# Designing a nanobody against a Chloroflexota (2Fe-2S)-binding protein

A tyrosine on a strand of the target, a (2Fe-2S)-binding protein from Chloroflexota, lay in the middle of this site, offering a ring for packing and a hydroxyl for hydrogen bonding. The binder was a 112-residue nanobody. All structures and binding effects described here were predicted by computation, not measured.

Target sequence, possibly one domain of the protein: MDKKLKIKKTETGQCEKDDLSRRKFLQTGLKVLGGLALLELGGASLLYLRARSLEGEFGGIITVGKVDEFSPGSVVEIEDANFYLVRDAEGGFMAIYRRCPHLGCTVNWISKKGKFYCPCHAASFDQHGEFNSQLVSRALDIFPVFFENGMVKVDTVQVQARPHHLSEHIVYKPEL

Starting nanobody: EVQLVESGGGLVQAGGSLRLSCVASGIDISDDLMAWYRQPPGNERDWVATIYDEKIEYADSVKGRFTVSRDNAKNTLYLQMNSLEPEDTATYYCWDMDREIWGQGTLVTVSS

Folding the sequences together gives this model.
Amino acid sequence: MDKKLKIKKTETGQCEKDDLSRRKFLQTGLKVLGGLALLELGGASLLYLRARSLEGEFGGIITVGKVDEFSPGSVVEIEDANFYLVRDAEGGFMAIYRRCPHLGCTVNWISKKGKFYCPCHAASFDQHGEFNSQLVSRALDIFPVFFENGMVKVDTVQVQARPHHLSEHIVYKPEL
Amino acid sequence: EVQLVESGGGLVQAGGSLRLSCVASGIDISDDLMAWYRQPPGNERDWVATIYDEKIEYADSVKGRFTVSRDNAKNTLYLQMNSLEPEDTATYYCWDMDREIWGQGTLVTVSS
Repeated sequence: MDKKLKIKKTETGQCEKDDLSRRKFLQTGLKVLGGLALLELGGASLLYLRARSLEGEFGGIITVGKVDEFSPGSVVEIEDANFYLVRDAEGGFMAIYRRCPHLGCTVNWISKKGKFYCPCHAASFDQHGEFNSQLVSRALDIFPVFFENGMVKVDTVQVQARPHHLSEHIVYKPEL
Repeated sequence: EVQLVESGGGLVQAGGSLRLSCVASGIDISDDLMAWYRQPPGNERDWVATIYDEKIEYADSVKGRFTVSRDNAKNTLYLQMNSLEPEDTATYYCWDMDREIWGQGTLVTVSS
């Protein structure tokens, strides 16, 4: 009788073991699911932030593309770094800052007119950012442009203010 | 001989509406960048709105209350002003970017 009761206790212990295993399994599963959810949220946040801040595109050196990707006479907006890349008819480059130097208004390129427009002071500028309006007294700011391995690069750390556009502000690809 | 003439200004009570017109003569403004500016008494001229082609932009202070439109058949630019406030009191100017000309302005006074 006592040996059968020990067998029952063992069977009862087995049932307790099974019930405890089920609880541990559910607790472990909830912890794993919770951990995966946190990793997904953390991962998505990191990817989102990383996608917005690739290689210091704001306040750093920006690689815009290959020289041959930009047709002479073209104006291309570089949205992430707030400038226009201009290539004039002679094939020279300028990086024109989209921010008006007086009030920080956004400057728009009007392709049909071949002009930049700043609304804050009713200002217009030619394709090189030279002013032609009576209400402004200086050209649009530029960023330095340079070339590396056939790529057009722009230094967005060093804004250059200009009283006027000068021909030396236009940057040509070196002939090599 | 080329000119822009604003009209439709006047005295209006707060919460009221007013429609300004800018009639161009001697030029065709259909393809021009046109804008509205305003100069409050004793203050500098402020941008209100711009129309170029199908693109219209508004200053934040008037967005949702003011509407710009153009009637090319009448060579006329409009500014519909709704929900007017005393802070909207100003002389309103029409501007043509392509021609670099201003109208002479129309006074809008919004009383409380």

Numbering runs sequentially along each chain, without an antibody numbering scheme. In the starting model, the tyrosine, Y117, was surrounded by binder residues L33, Y37, T50, W95 and M97. Nearby, the target presented N108 and I110 on a strand, K112 and K113 in a helical turn, and P119 in a loop. Each trial modified the best design so far and was compared with it.

## Trial 1: Y52L/D53W/M97I

These replacements, two in CDR2 and one in CDR3, were predicted to impair binding severely. Binder Y52 had packed on target I110, D53 had formed a salt bridge with K112, and M97 had lain against Y117 and S124. Tryptophan cannot supply that salt bridge, but no reliable pose emerged, and no single replacement could be blamed. The starting design was retained.

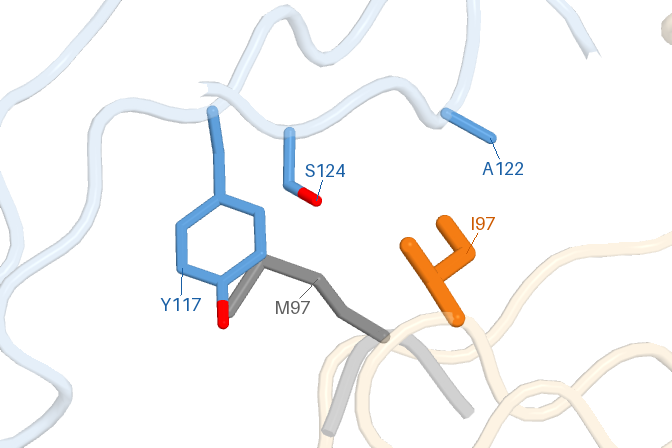
M97I is shown near target Y117, A122 and S124, with the old side chain gray, the new one orange and target residues blue. These views use one predicted model apiece and draw its polar contacts as dashes; only those that persist from model to model count as bonds in the text.

## Trial 2: D32E/E57G/D98P

With one replacement in each CDR, this variant was computed to be strongly unfavorable and was dropped. Binder D32 had only grazed target K113, whereas D98 had formed a salt bridge with it and E57 had hydrogen-bonded to N108. Glycine and proline lack those polar groups and also alter backbone flexibility. Either effect might have mattered, although the complex could not be modelled confidently.

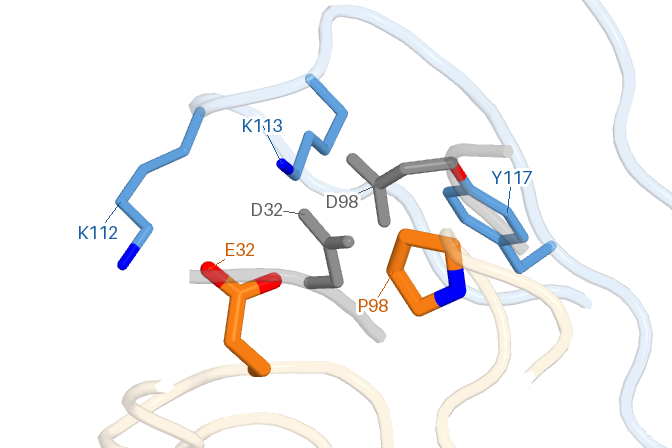
D98P and D32E are shown with target K112, K113 and Y117.

## Trial 3: L33I/E57D

This conservative pair in CDR1 and CDR2 was predicted to be neutral and was not adopted. Binder I33 kept leucine's contact with target I110 but lost the one with Y117, which binder Y52 now touched. The shorter D57 gave up the hydrogen bond to target N108, suggesting that this bond was dispensable.

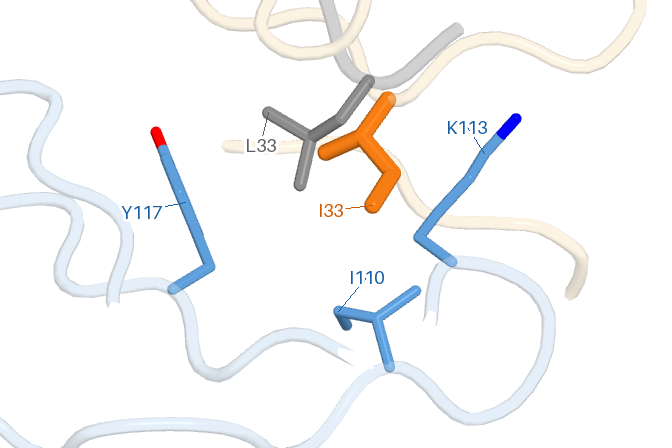
L33I is shown with target I110, K113 and Y117.

## Trial 4: D31W/Y52I/W95F

Predicted binding was impaired by this combination, which was set aside. Binder D31 in CDR1 had made a backbone hydrogen bond to target K113, Y52 had covered I110, and W95 in CDR3 had packed on Y117 and A122. Smaller side chains at 52 and 95 may have covered less surface, but the new arrangement was too uncertain to tell.

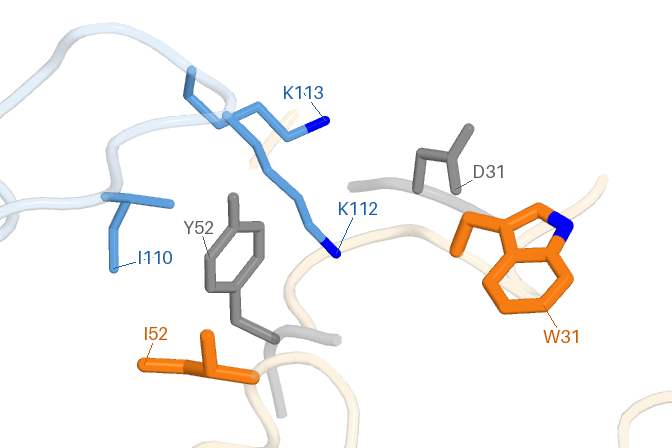
Y52I and D31W are shown with target I110, K112 and K113.

## Trial 5: L33F

On its own, L33F was predicted to be highly deleterious. The binder's leucine had fitted against both I110 and Y117 of the target, and a rigid, larger ring may have been hard to accommodate there. No trustworthy pose was available to check this, and leucine stayed.

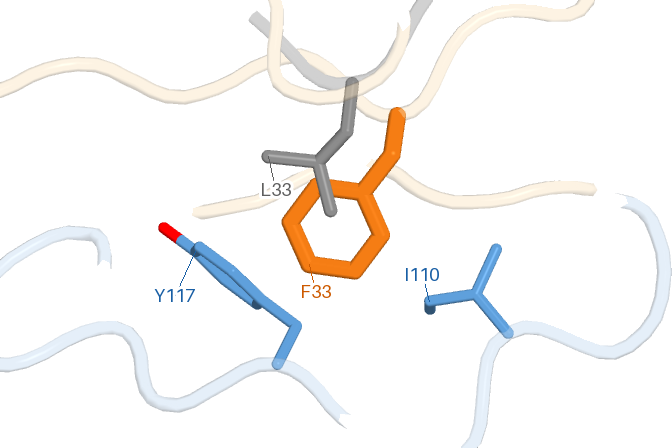
L33F is shown beside target I110 and Y117.

## Trial 6: E100D

Shortening this CDR3 side chain was computed to be unfavorable, so it was not kept. Binder E100 had only brushed target S124 and N132, and aspartate preserves its charge. Such marginal contacts did not explain the result, and the variant's placement was uncertain.

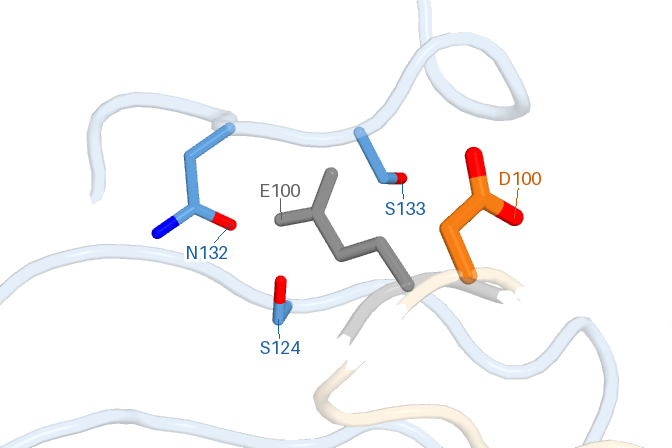
E100D is shown near target S124, N132 and S133.

## Trial 7: L33N/E57T/W95G

These replacements were predicted to impair binding and were discarded. Binder L33 and W95 had both packed on target Y117, while E57 had reached N108. A polar amide at 33 and no side chain at 95 would plausibly leave the tyrosine poorly covered, though no dependable model confirmed it.

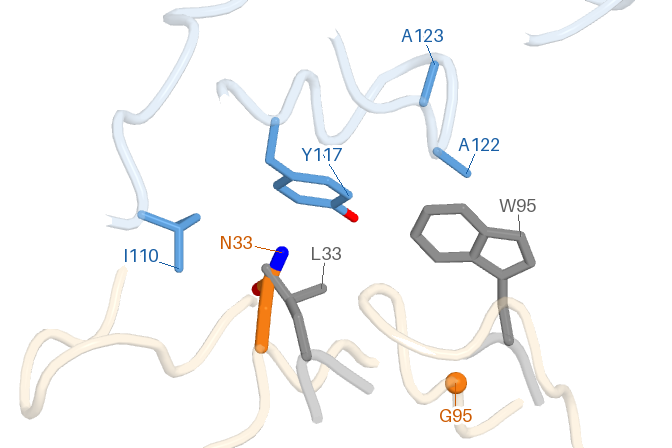
L33N and W95G are shown with target I110, Y117, A122 and A123.

## Trial 8: D31F

D31F was predicted to be deleterious, and the starting design remained the best design so far. Binder D31 had bonded to target K113 through backbone, which need not depend on the side chain. An acid may nevertheless suit the neighboring target lysines better than a large ring, consistent with the variant carrying D31W. Neither variant could be positioned with confidence.

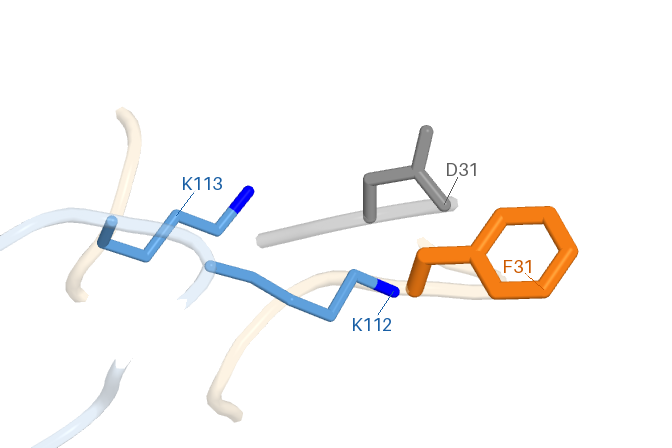
D31F is shown near target K112 and K113.

## Trial 9: A35H/Y52W

Enlarging these CDR1 and CDR2 residues was computed to be very unfavorable, and neither change was kept. Binder A35 had sat just within reach of target Y117, and Y52 against I110. Crowding was a possible cause, but without a credible pose it could not be traced to either position.

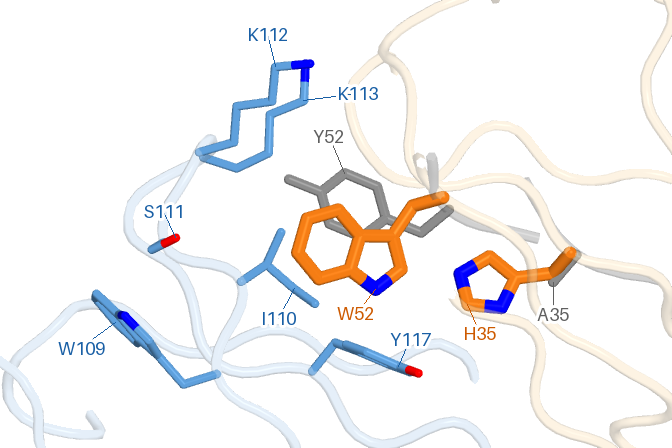
Y52W and A35H are shown with target W109, I110, S111, K112, K113 and Y117.

## Trial 10: E57I

E57I was predicted to improve binding, and the variant became the best design so far. The binder lost its hydrogen bond to target N108, which isoleucine scarcely touched. Elsewhere, binder D53 gained packing on target K112, and M97 on K113. The benefit may therefore have come from a small adjustment of the whole interface, or from removing a charge that is costly to shield from water.

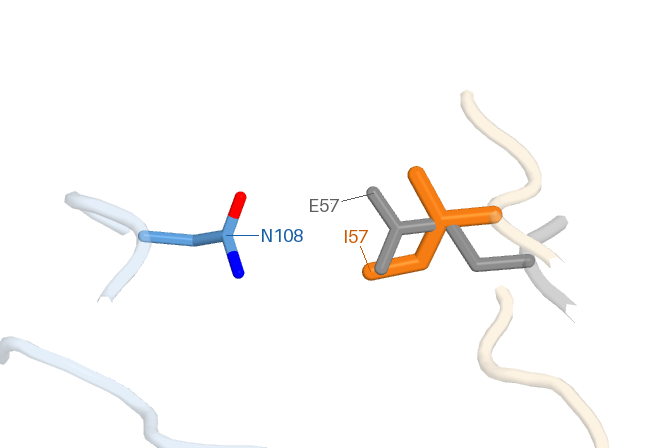
E57I is shown beside target N108.

## Trial 11: Y52S/M97F/R99D

Together, these replacements were predicted to be beneficial, and all were carried forward. Binder F97 kept methionine's contacts with target K113, Y117 and S124 and added K115, as a broad ring can rest against the nonpolar stems of lysines.

Binder S52 no longer held target I110, but E54 now packed there and hydrogen-bonded to S111, perhaps using the vacated space. Binder D53 and D98 lost packing on target K112 and K113, respectively. Position 99 made no persistent contact before or after, although its charge reversal might suit a lysine-rich site. The individual contributions were not separated.

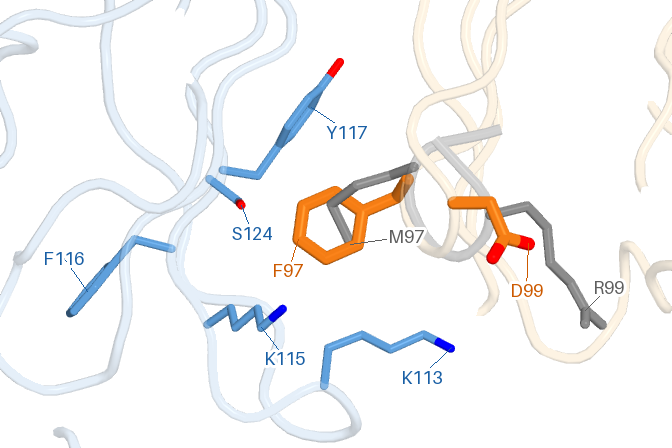
M97F and R99D are shown with target K113, K115, F116, Y117 and S124.

## Trial 12: I57E/D99R

Restoring these starting residues was predicted to impair binding greatly, so I57 and D99 stayed. Binder E57 hydrogen-bonded to target N108 and Y117, but Y37 and T50 lost their bonds to Y117, and K55 lost its packing on N108. The glutamate may have competed for the tyrosine's hydroxyl. Binder R99 made no lasting contact, though its charge could also have contributed.

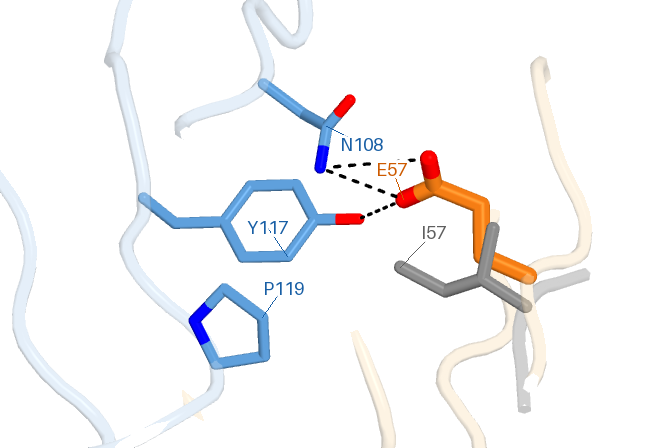
I57E is shown with target N108, Y117 and P119.

## Trial 13: K55I/I56L

This CDR2 pair was computed to be favorable and gave a new best design so far. Binder K55 had packed on target N108 and I110; isoleucine kept both contacts and added Y117, while binder E54 gained packing on target K112. An uncharged, branched side chain plausibly suited this largely nonpolar patch. Position 56 stayed out of steady contact, but an indirect role for L56 could not be excluded.

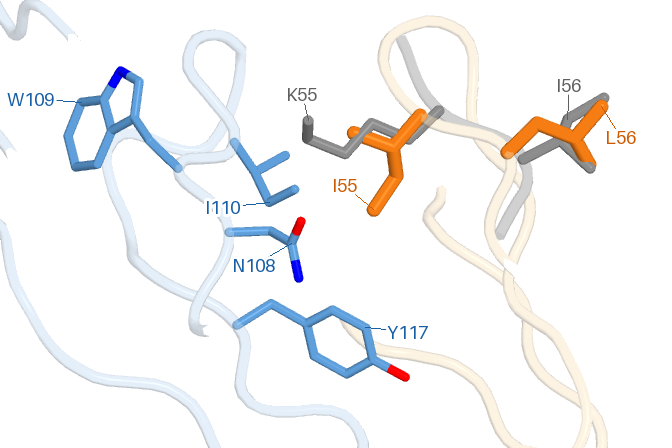
K55I and I56L are shown with target N108, W109, I110 and Y117.

## Trial 14: L33S/D98T

The two replacements were predicted to be strongly deleterious and were not retained. Serine would offer little of binder L33's packing on target I110 and Y117, and threonine could not reproduce D98's salt bridge with K113. These explanations remained inferences, since the variant's binding mode was unresolved.

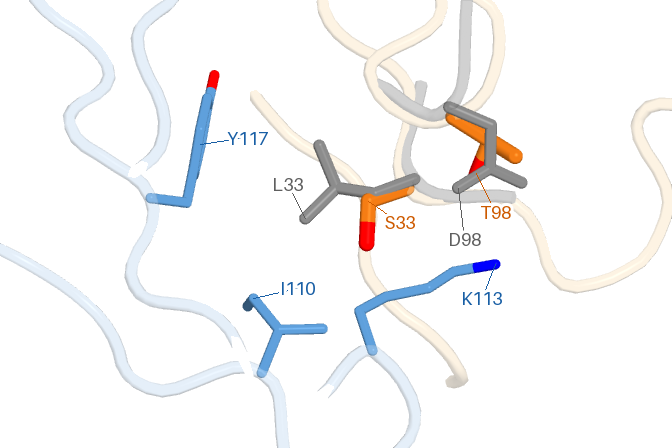
L33S and D98T are shown with target I110, K113 and Y117, with the variant laid onto the earlier design's pose.

## Trial 15: L33F/I57E

This pair was computed to be highly unfavorable, leaving the best design so far unchanged. Binder F33 still packed on target I110 and Y117, and E57 only grazed N108. New contacts appeared, including a salt bridge from binder D32 to target K113 and packing of F97 on P119 and A122. However, binder Y37 and T50 again lost their hydrogen bonds to Y117, and T50 also lost its packing there. Disturbance around the tyrosine probably outweighed the gains.

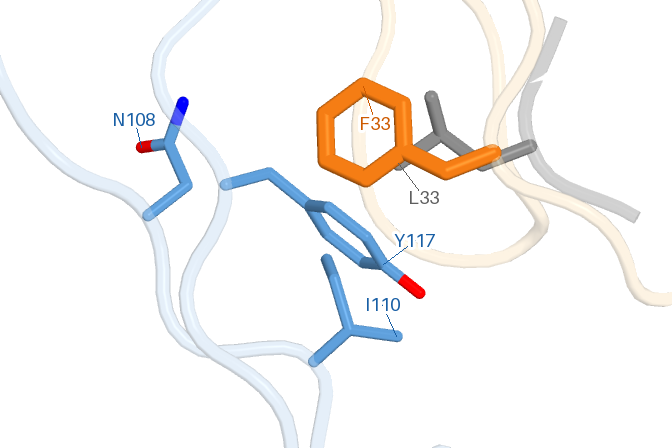
L33F is shown with target N108, I110 and Y117.

## The resulting design

The overall best came from trial 13 and carried Y52S/K55I/I56L/E57I/M97F/R99D. It was predicted to bind far better than the starting nanobody, with a confidently modelled interface.

Final nanobody: EVQLVESGGGLVQAGGSLRLSCVASGIDISDDLMAWYRQPPGNERDWVATISDEILIYADSVKGRFTVSRDNAKNTLYLQMNSLEPEDTATYYCWDFDDEIWGQGTLVTVSS

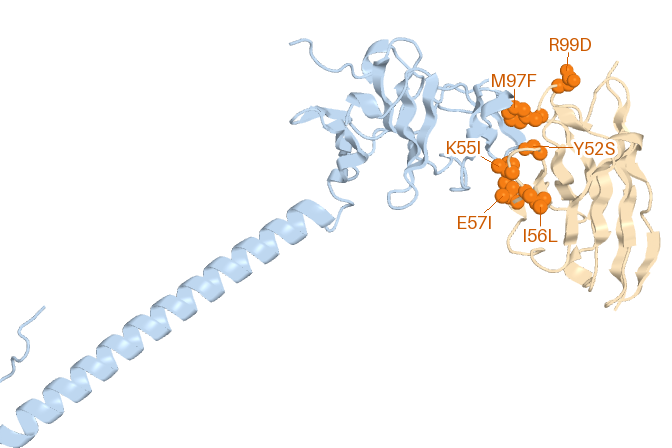
The whole final complex is shown with the target pale blue, the binder pale orange and the side chains that differ from the start as orange spheres.

## What this target wants from a binder

The predictions favor enclosing target Y117 with nonpolar side chains, here binder L33, I55, W95 and F97, while preserving its hydrogen bonds to Y37 and T50. Binder L33 and I55 also covered target I110. Framework residues Y37, W47 and W102 supplied aromatic packing around target P119 and A122, although they were never varied.

At the target's charged edge, the models favor acids: binder D53 paired with K112, D98 paired with K113, and E54 bonded to S111. They also favor isoleucine over glutamate at binder position 57. S52, L56 and D99 were supported only in combination with other replacements.

The predictions argue against phenylalanine at binder positions 31 and 33 and aspartate at 100. More tentatively, they discourage small polar residues at 33, shrinking W95, and removing the acids at 53 and 98. Above all, they favor keeping the arrangement around target Y117 over adding contacts at its expense.